# Side-chain replacements in a minibinder against an Smr domain-containing protein

The target is an Smr domain-containing protein from Bacillota, possibly a single domain of it: MVAAVNLEAGMPTVEIALRRLELGLSDARMRHAAAVRLIHGYGSSGRGGAIHDGVHSHLARMKSQGKIREFVPGEEFSPFSQQARNALALCPELSRDRDFARENRGVTLVVL

The starting binder has 80 residues in three helices: GLTPAEQALYERLKREIRADLVRKFDAAIEREKRRRIARGGATPEELARMEREAREYMPPVIRAVAQVDPREILEERRRQ

Computed backbone of the complex, before any changes:
Amino acid sequence: MVAAVNLEAGMPTVEIALRRLELGLSDARMRHAAAVRLIHGYGSSGRGGAIHDGVHSHLARMKSQGKIREFVPGEEFSPFSQQARNALALCPELSRDRDFARENRGVTLVVL
Amino acid sequence: GLTPAEQALYERLKREIRADLVRKFDAAIEREKRRRIARGGATPEELARMEREAREYMPPVIRAVAQVDPREILEERRRQ
Repeated sequence: MVAAVNLEAGMPTVEIALRRLELGLSDARMRHAAAVRLIHGYGSSGRGGAIHDGVHSHLARMKSQGKIREFVPGEEFSPFSQQARNALALCPELSRDRDFARENRGVTLVVL
Repeated sequence: GLTPAEQALYERLKREIRADLVRKFDAAIEREKRRRIARGGATPEELARMEREAREYMPPVIRAVAQVDPREILEERRRQ
């Protein structure tokens, strides 16, 4: 199953959004979710995607540490991205996700 | 198992998901073509190669839909 986690509610700082990300991933693992859709927005509040950028940097670090198997920026969630192809190989149900091939910059998919 | 009605619904939903995937691939390919043309320098041959490579990826993705657990697809339907 693909769990959803909202990181942007209440217009948080990047630090608060990352804490929500960590808690959301921990909860998703406890529930045995295969993947997580992170909802973080892009450009809202006029910050030019600071949460978007912070989330991606943090996930890249988590992947390098073996804490997640893959992540896919929503804007790269398409047939042309190796990250998307890797994620679909690990978690085929993502091909049915509403954001597949839509290039939605406000979400990111994580494969646990 | 599935009742006959559930089996029929499952088969219909798989066809609809497959058709939706084909439309998504077509749209993504056209969007990428437009993007490369807007940047400049893309030749017709380069665009054709890009499309061919993307379409070679499509069959494995579609094949995975045929293998999806019926309960998973039926439950997703009920959430709508």

All structures and outcomes here are computed, so each verdict reflects a predicted interface and not a measured affinity.

The site centers on target loops that present the nonpolar side chains P79, F80, F100 and A101, with the acidic E103 alongside. Helical parts of the target add R85, L88, S95 and R96.

Binder helix 1 supplies most of the starting contacts. Its F25, A28, I29 and E32 cover the nonpolar patch, K24 and R31 hydrogen-bond to the target backbone, and R31 and R35 pair with target E103. Helix 2 brings M50, A54 and Y57 to the same patch, while E72 and E76 in helix 3 form salt bridges with target R96.

Each trial alters the template, meaning the best binder so far, and is compared with it.

## Trial 1: R31D

R31D, in helix 1, reduces predicted binding. The arginine lies against target E103, forms a salt bridge with it and hydrogen-bonds to the backbone of target A101. The variant cannot be placed reliably, probably because aspartate cannot donate that hydrogen bond and brings a negative charge toward E103. The template keeps R31.

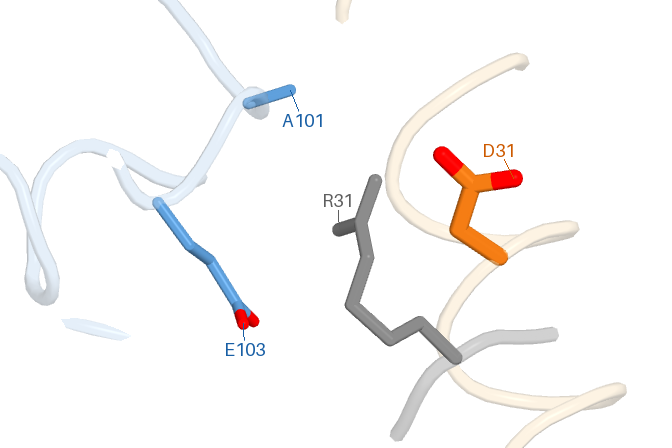
R31D beside target A101 and E103, with the old side chain gray, the new one orange and target residues blue. Here and below, any dashes link polar atoms that lie close in one sampled model; the text goes by what most predictions agree on, which may be fewer bonds.

## Trial 2: E32V and E76Q

With E32V and E76Q, predicted binding is essentially unchanged. In helix 1, valine keeps the contact with target F80 and adds A101. In helix 3, glutamine gives up the salt bridge to target R96 and only grazes E93. The binder shifts, gaining packing through K24, A28 and I29 but losing it through I17 and L21. These changes may offset one another, and neither replacement is kept.

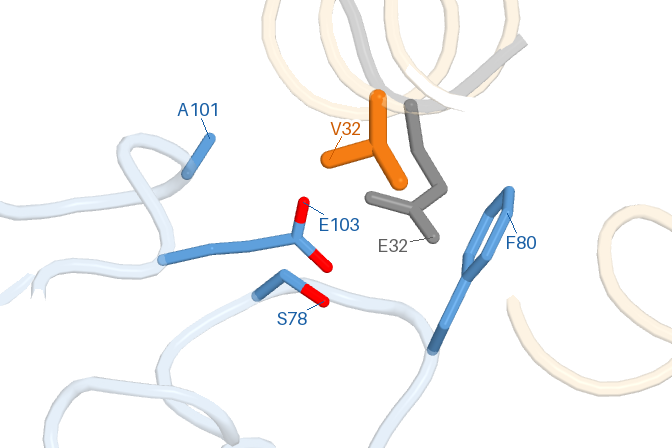
E32V near target F80, A101 and E103, with the old binder laid onto the new pose.

## Trial 3: A54M

A54M, in helix 2, greatly improves predicted binding. Alanine reaches only target F80, whereas methionine lies against both P79 and F80. Binder A28 also gains contact with F80, although binder Y57 loses target L88. The longer, flexible nonpolar side chain probably fills space beside the two rings that alanine leaves open. This variant becomes the template.

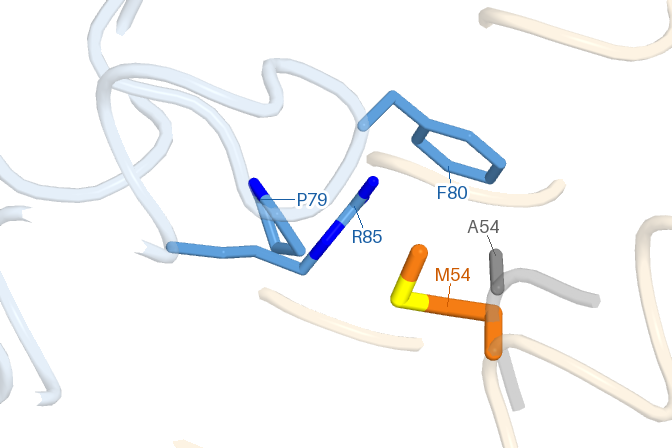
A54M with target P79, F80 and R85.

## Trial 4: A8R and Q67A

A8R in helix 1 and Q67A in helix 2 make the design far less likely to bind, by the model. Neither original residue touches the target consistently, yet the variant has no dependable bound arrangement. The contacts do not explain the loss, and the pair is dropped.

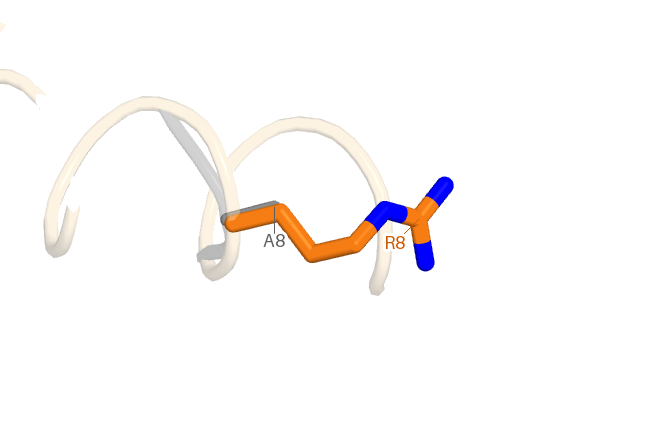
A8R, with the variant laid onto the template's pose.

## Trial 5: K14L and R77H

Predicted binding is much weaker after K14L in helix 1 and R77H in helix 3. Neither position holds a target contact before or after. Binder I73 takes over from V68 against target R96, a small exchange that offers no clear reason for so large a decline. The template stands.

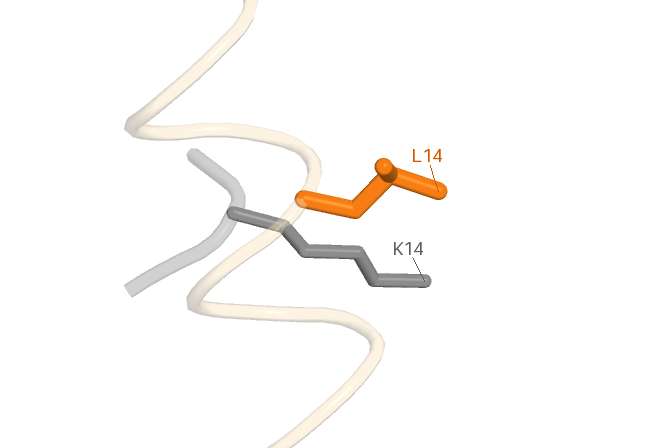
Close-up of binder replacement K14L.

## Trial 6: R35F, M54L, Y57I and E72R

Together, R35F, M54L, Y57I and E72R sharply reduce predicted binding. In the template, R35 and E72 pair with target E103 and R96 respectively, while M54 and Y57 cover target P79, F80 and R85. The variant's placement is uncertain, and it is discarded. Removing two charge pairs while reshaping the packing is a plausible cause, but no single replacement can be blamed.

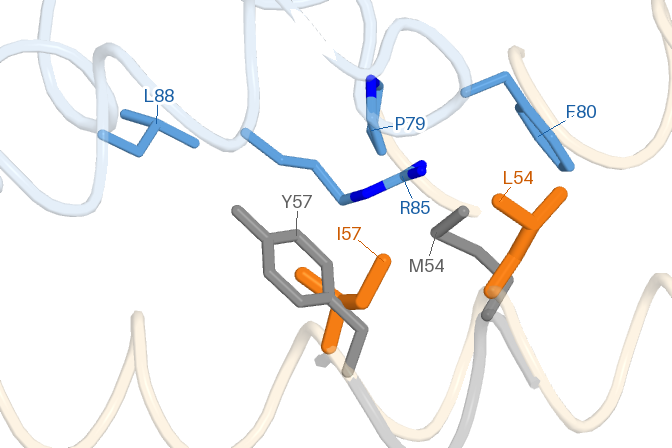
Y57I and M54L near target P79, F80, R85 and L88, with the variant laid onto the template's pose.

## Trial 7: A28D and M54R

A28D with M54R leaves predicted binding far weaker. Both original side chains rest against target P79 and F80, and the model finds no convincing position for the variant. Burying charges on these nonpolar rings is probably costly because it strips them of water, though the two effects are not separated. Both replacements are dropped.

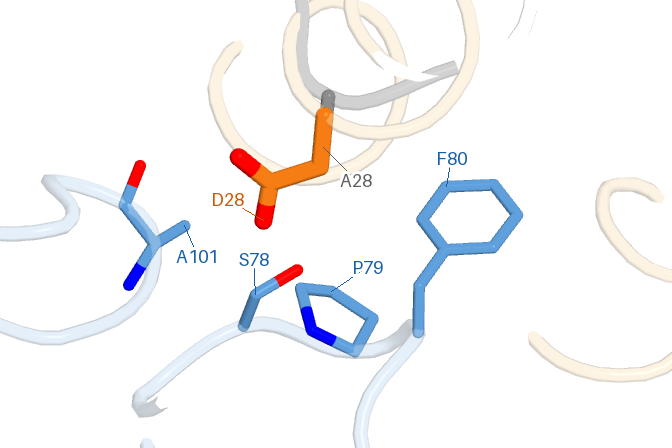
A28D near target S78, P79, F80 and A101, with the variant superimposed on the template's pose.

## Trial 8: P60T and I62Y

P60T and I62Y, both in helix 2, improve predicted binding. Neither position contacts the target steadily in either design. Nearby, however, binder A64 and V65 now meet target P92, and binder K24 gains a hydrogen bond to the backbone of target S95. Binder V68 and E72 lose their contacts with target R96, while binder E76 no longer sits near the like charge of target E93.

Proline constrains the backbone, so removing it may let helix 2 settle differently, but the tyrosine could also be responsible. Both enter the template.

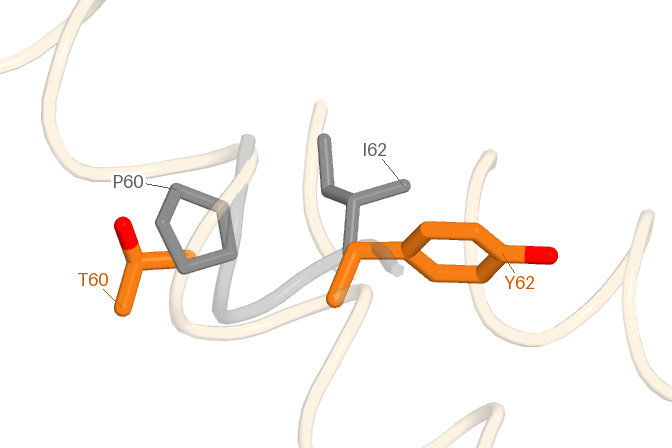
Close-up of binder replacements P60T and I62Y.

## Trial 9: Q7E and E72H

Q7E and E72H leave predicted binding about the same. Position 7, in helix 1, has no lasting target contact with either side chain. Binder E72 now has none either, and histidine merely brushes target E93, apparently too lightly to matter. The template is retained.

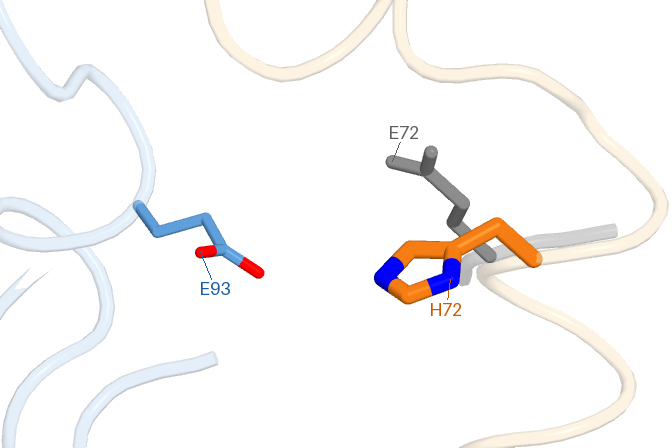
E72H beside target E93.

## Trial 10: Y57W

By the model, Y57W makes the design less likely to bind. Tyrosine and tryptophan both reach from helix 2 to target P79 and R85, so the contact partners alone do not explain the result. The larger ring may fit this surface less comfortably. Y57 stays.

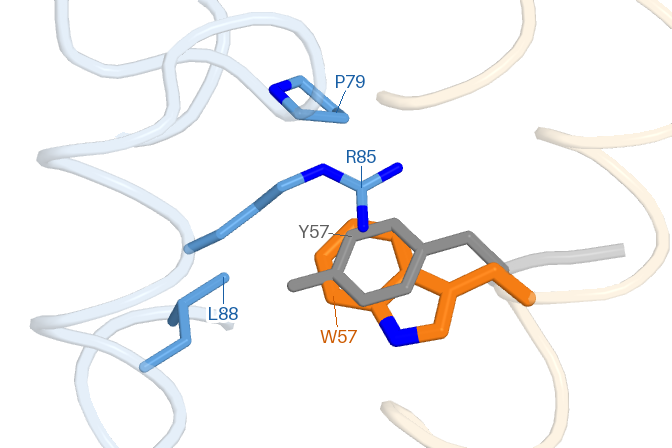
Y57W with target P79, R85 and L88.

## Trial 11: E72H

E72H alone makes no appreciable difference to predicted binding. Neither side chain engages the target steadily, which suggests that this template does not need a negative charge here. The replacement is not adopted.

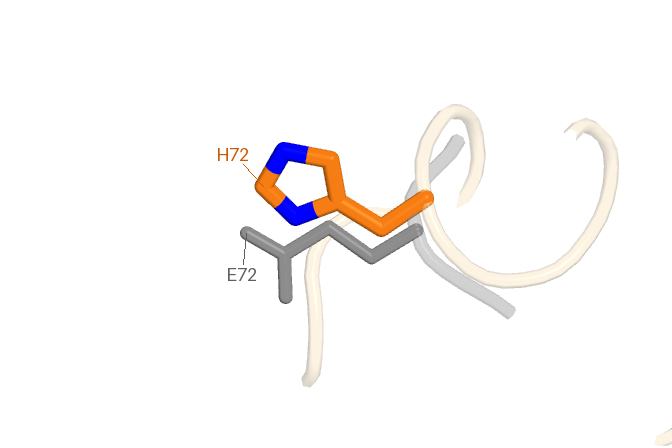
Close-up of binder replacement E72H.

## Trial 12: Q7E, P59E, Q67A and R79A

Predicted binding is stronger with Q7E, P59E, Q67A and R79A. These positions span all three helices and have no persistent target contacts before or after, so the contacts give no explanation. Replacing proline and adding alanine might stabilize helix 2, but none of the four is tested alone. All are carried forward, including Q67A, which was part of the unfavorable pair in trial 4.

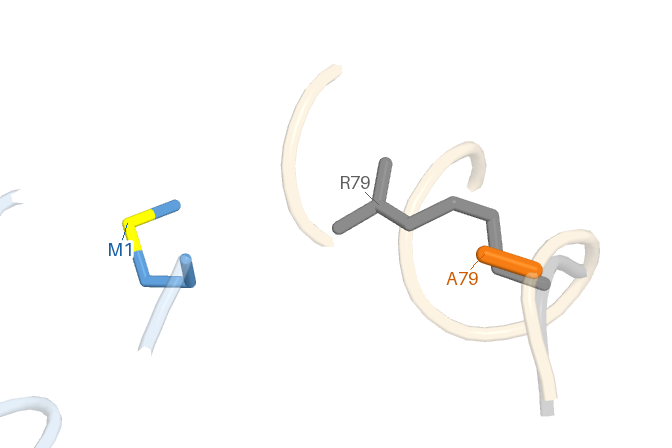
Binder R79A with target M1.

## Trial 13: E72H

On the updated template, E72H leaves predicted binding effectively unchanged. Position 72 still lacks a regular partner on the target, as either glutamate or histidine. The template keeps E72.

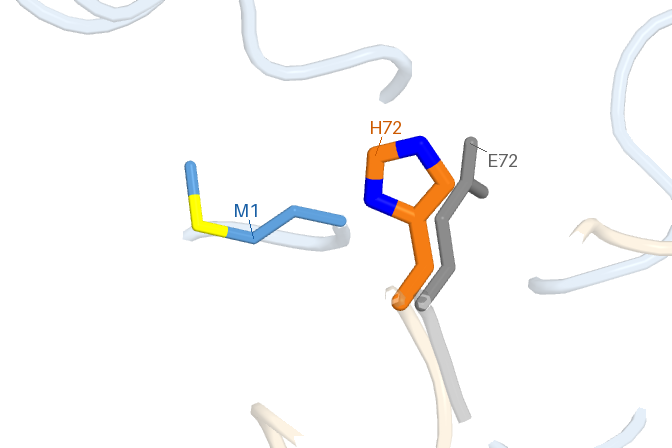
E72H with target M1.

## Trial 14: R12Q and R15P

Predicted binding holds level with R12Q and R15P. Both positions lie in helix 1, without stable target contacts in either design. Elsewhere, binder I73 replaces I17 against target R96, and binder V68 and the like-charged E72 approach target E93. Proline often disrupts a helix, but the pair shows no net cost here. Neither is retained.

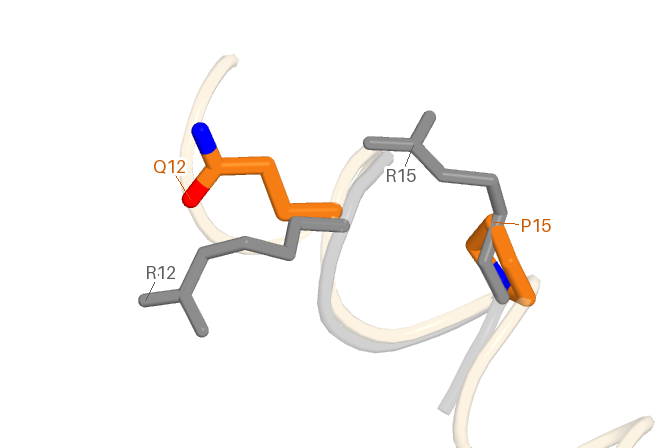
Close-up of binder replacements R12Q and R15P.

## Trial 15: L21A, R31V, E32K and E72Q

Combining L21A, R31V, E32K and E72Q greatly reduces predicted binding. In the template, L21 touches target S95, R31 holds target A101 and E103, and E32 lies along target F80, while E72 has no steady partner. The variant cannot be positioned with confidence and is set aside. Losing R31 probably contributes, given trial 1, though the other replacements may too.

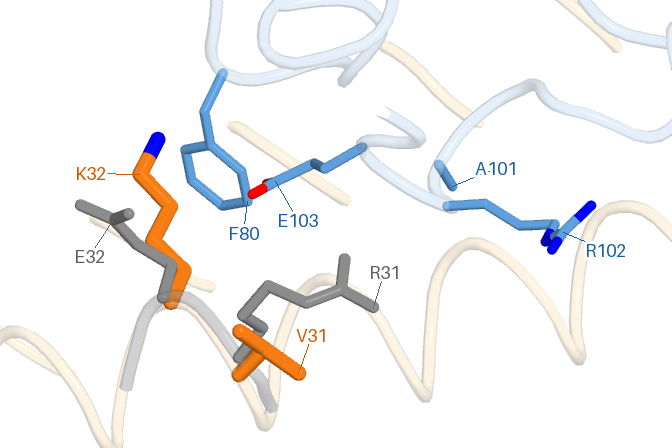
R31V and E32K near target F80, A101, R102 and E103, with the variant laid onto the template's pose.

## Trial 16: R12Q and E72H

With R12Q and E72H, the design is about as likely to bind as the template, by the model. Neither the old nor the new side chains maintain target contacts, consistent with the earlier tolerance of both replacements. The template stands.

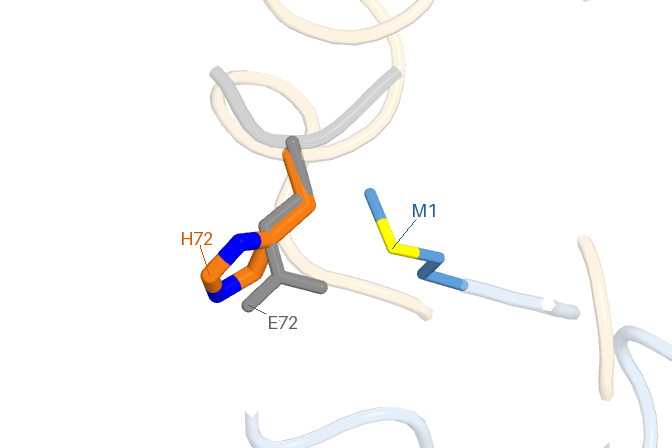
Binder E72H near target M1.

## Trial 17: D20H, R31Q, M54V and Y57I

Predicted binding is greatly reduced by D20H, R31Q, M54V and Y57I. Binder D20 has no steady target contact, but R31 engages target A101 and E103, and M54 and Y57 share target P79. No reliable complex emerges for the variant. Glutamine cannot form a salt bridge, and the shorter, branched valine and isoleucine probably cover the patch less well. Their shares of the loss are unknown, and none of the four is kept.

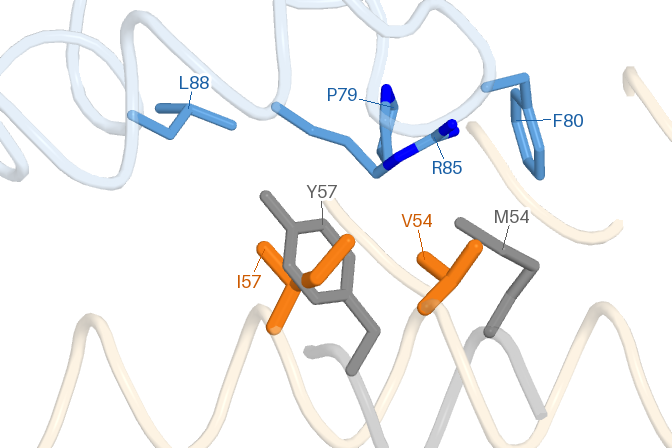
M54V and Y57I with target P79, F80, R85 and L88.

## Trial 18: R15P and R77H

R15P with R77H leaves predicted binding much as it was. Neither position has a sustained target contact before or after, although binder E72 comes near the like charge of target E93. Tolerance of R77H here points toward K14L as the problem in trial 5, but the templates differ, so this is only an inference. The pair is not adopted.

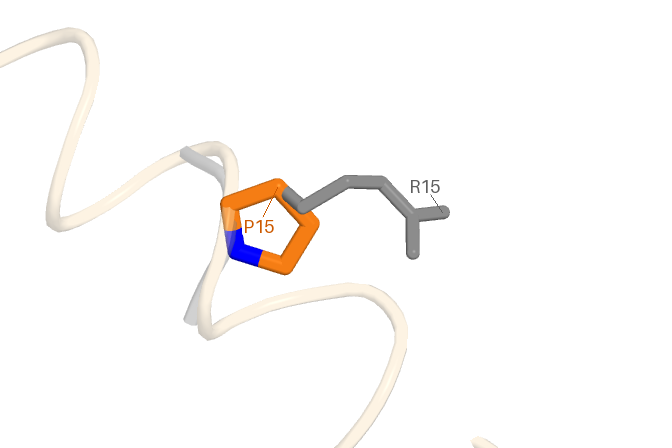
Close-up of binder replacement R15P.

## Trial 19: F25M, I29V, E32K and V65T

F25M, I29V, E32K and V65T make predicted binding much weaker. The helix 1 positions keep their target partners: P79 and F100 for M25, and F80 for V29 and K32. In helix 2, T65 still lies against target R96 and adds a hydrogen bond to it, but loses valine's contact with target P92. Binder L21 and K24 both let go of target S95, while binder Y57 gains target L88.

The new hydrogen bond may not compensate for looser packing, although the four effects cannot be separated. The template is retained.

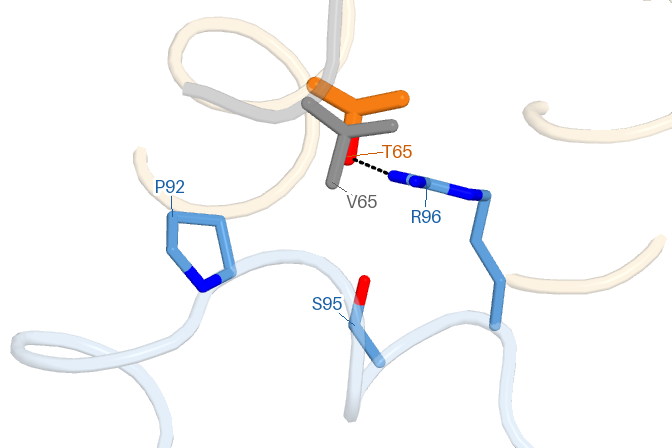
V65T with target P92, S95 and R96.

## The final design: Q7E, A54M, P59E, P60T, I62Y, Q67A and R79A

The best design comes from trial 12 and includes the replacements from trials 3 and 8. Its interface is modelled with confidence, and its predicted binding is far stronger than that of the starting binder.

Final sequence: GLTPAEEALYERLKREIRADLVRKFDAAIEREKRRRIARGGATPEELARMEREMREYMETVYRAVAAVDPREILEERRAQ

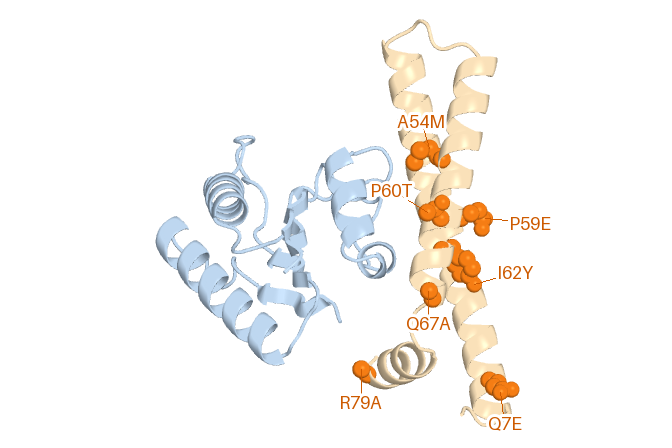
The final complex, with the target pale blue, the binder pale orange and side chains that differ from the start as orange spheres.

## What this target wants from a binder

The predictions favor close nonpolar packing around target P79, F80 and F100. Binder F25, A28, I29, M50, M54 and Y57 provide it, helped by E32. Methionine at 54 is the only replacement shown to help on its own, and tyrosine is preferred to tryptophan at 57, so added bulk seems useful only where it fits.

Around this patch, the favored design has arginines at 31 and 35 facing target E103, and K24 hydrogen-bonding to the target backbone from S95 to D97. Binder I17, L21, A64 and V65 supply nonpolar contacts along target P92, S95 and R96, and binder E76 pairs with R96. Binder position 72 tolerates histidine in the later templates. Positions outside the interface can help or harm, and both favorable sets there remove a proline from helix 2.

The predictions argue against an acidic residue at binder position 31. On the less direct evidence of combined replacements, they also disfavor neutral residues at 31, charges at 28 and 54, and smaller side chains in place of those covering target P79 and F80.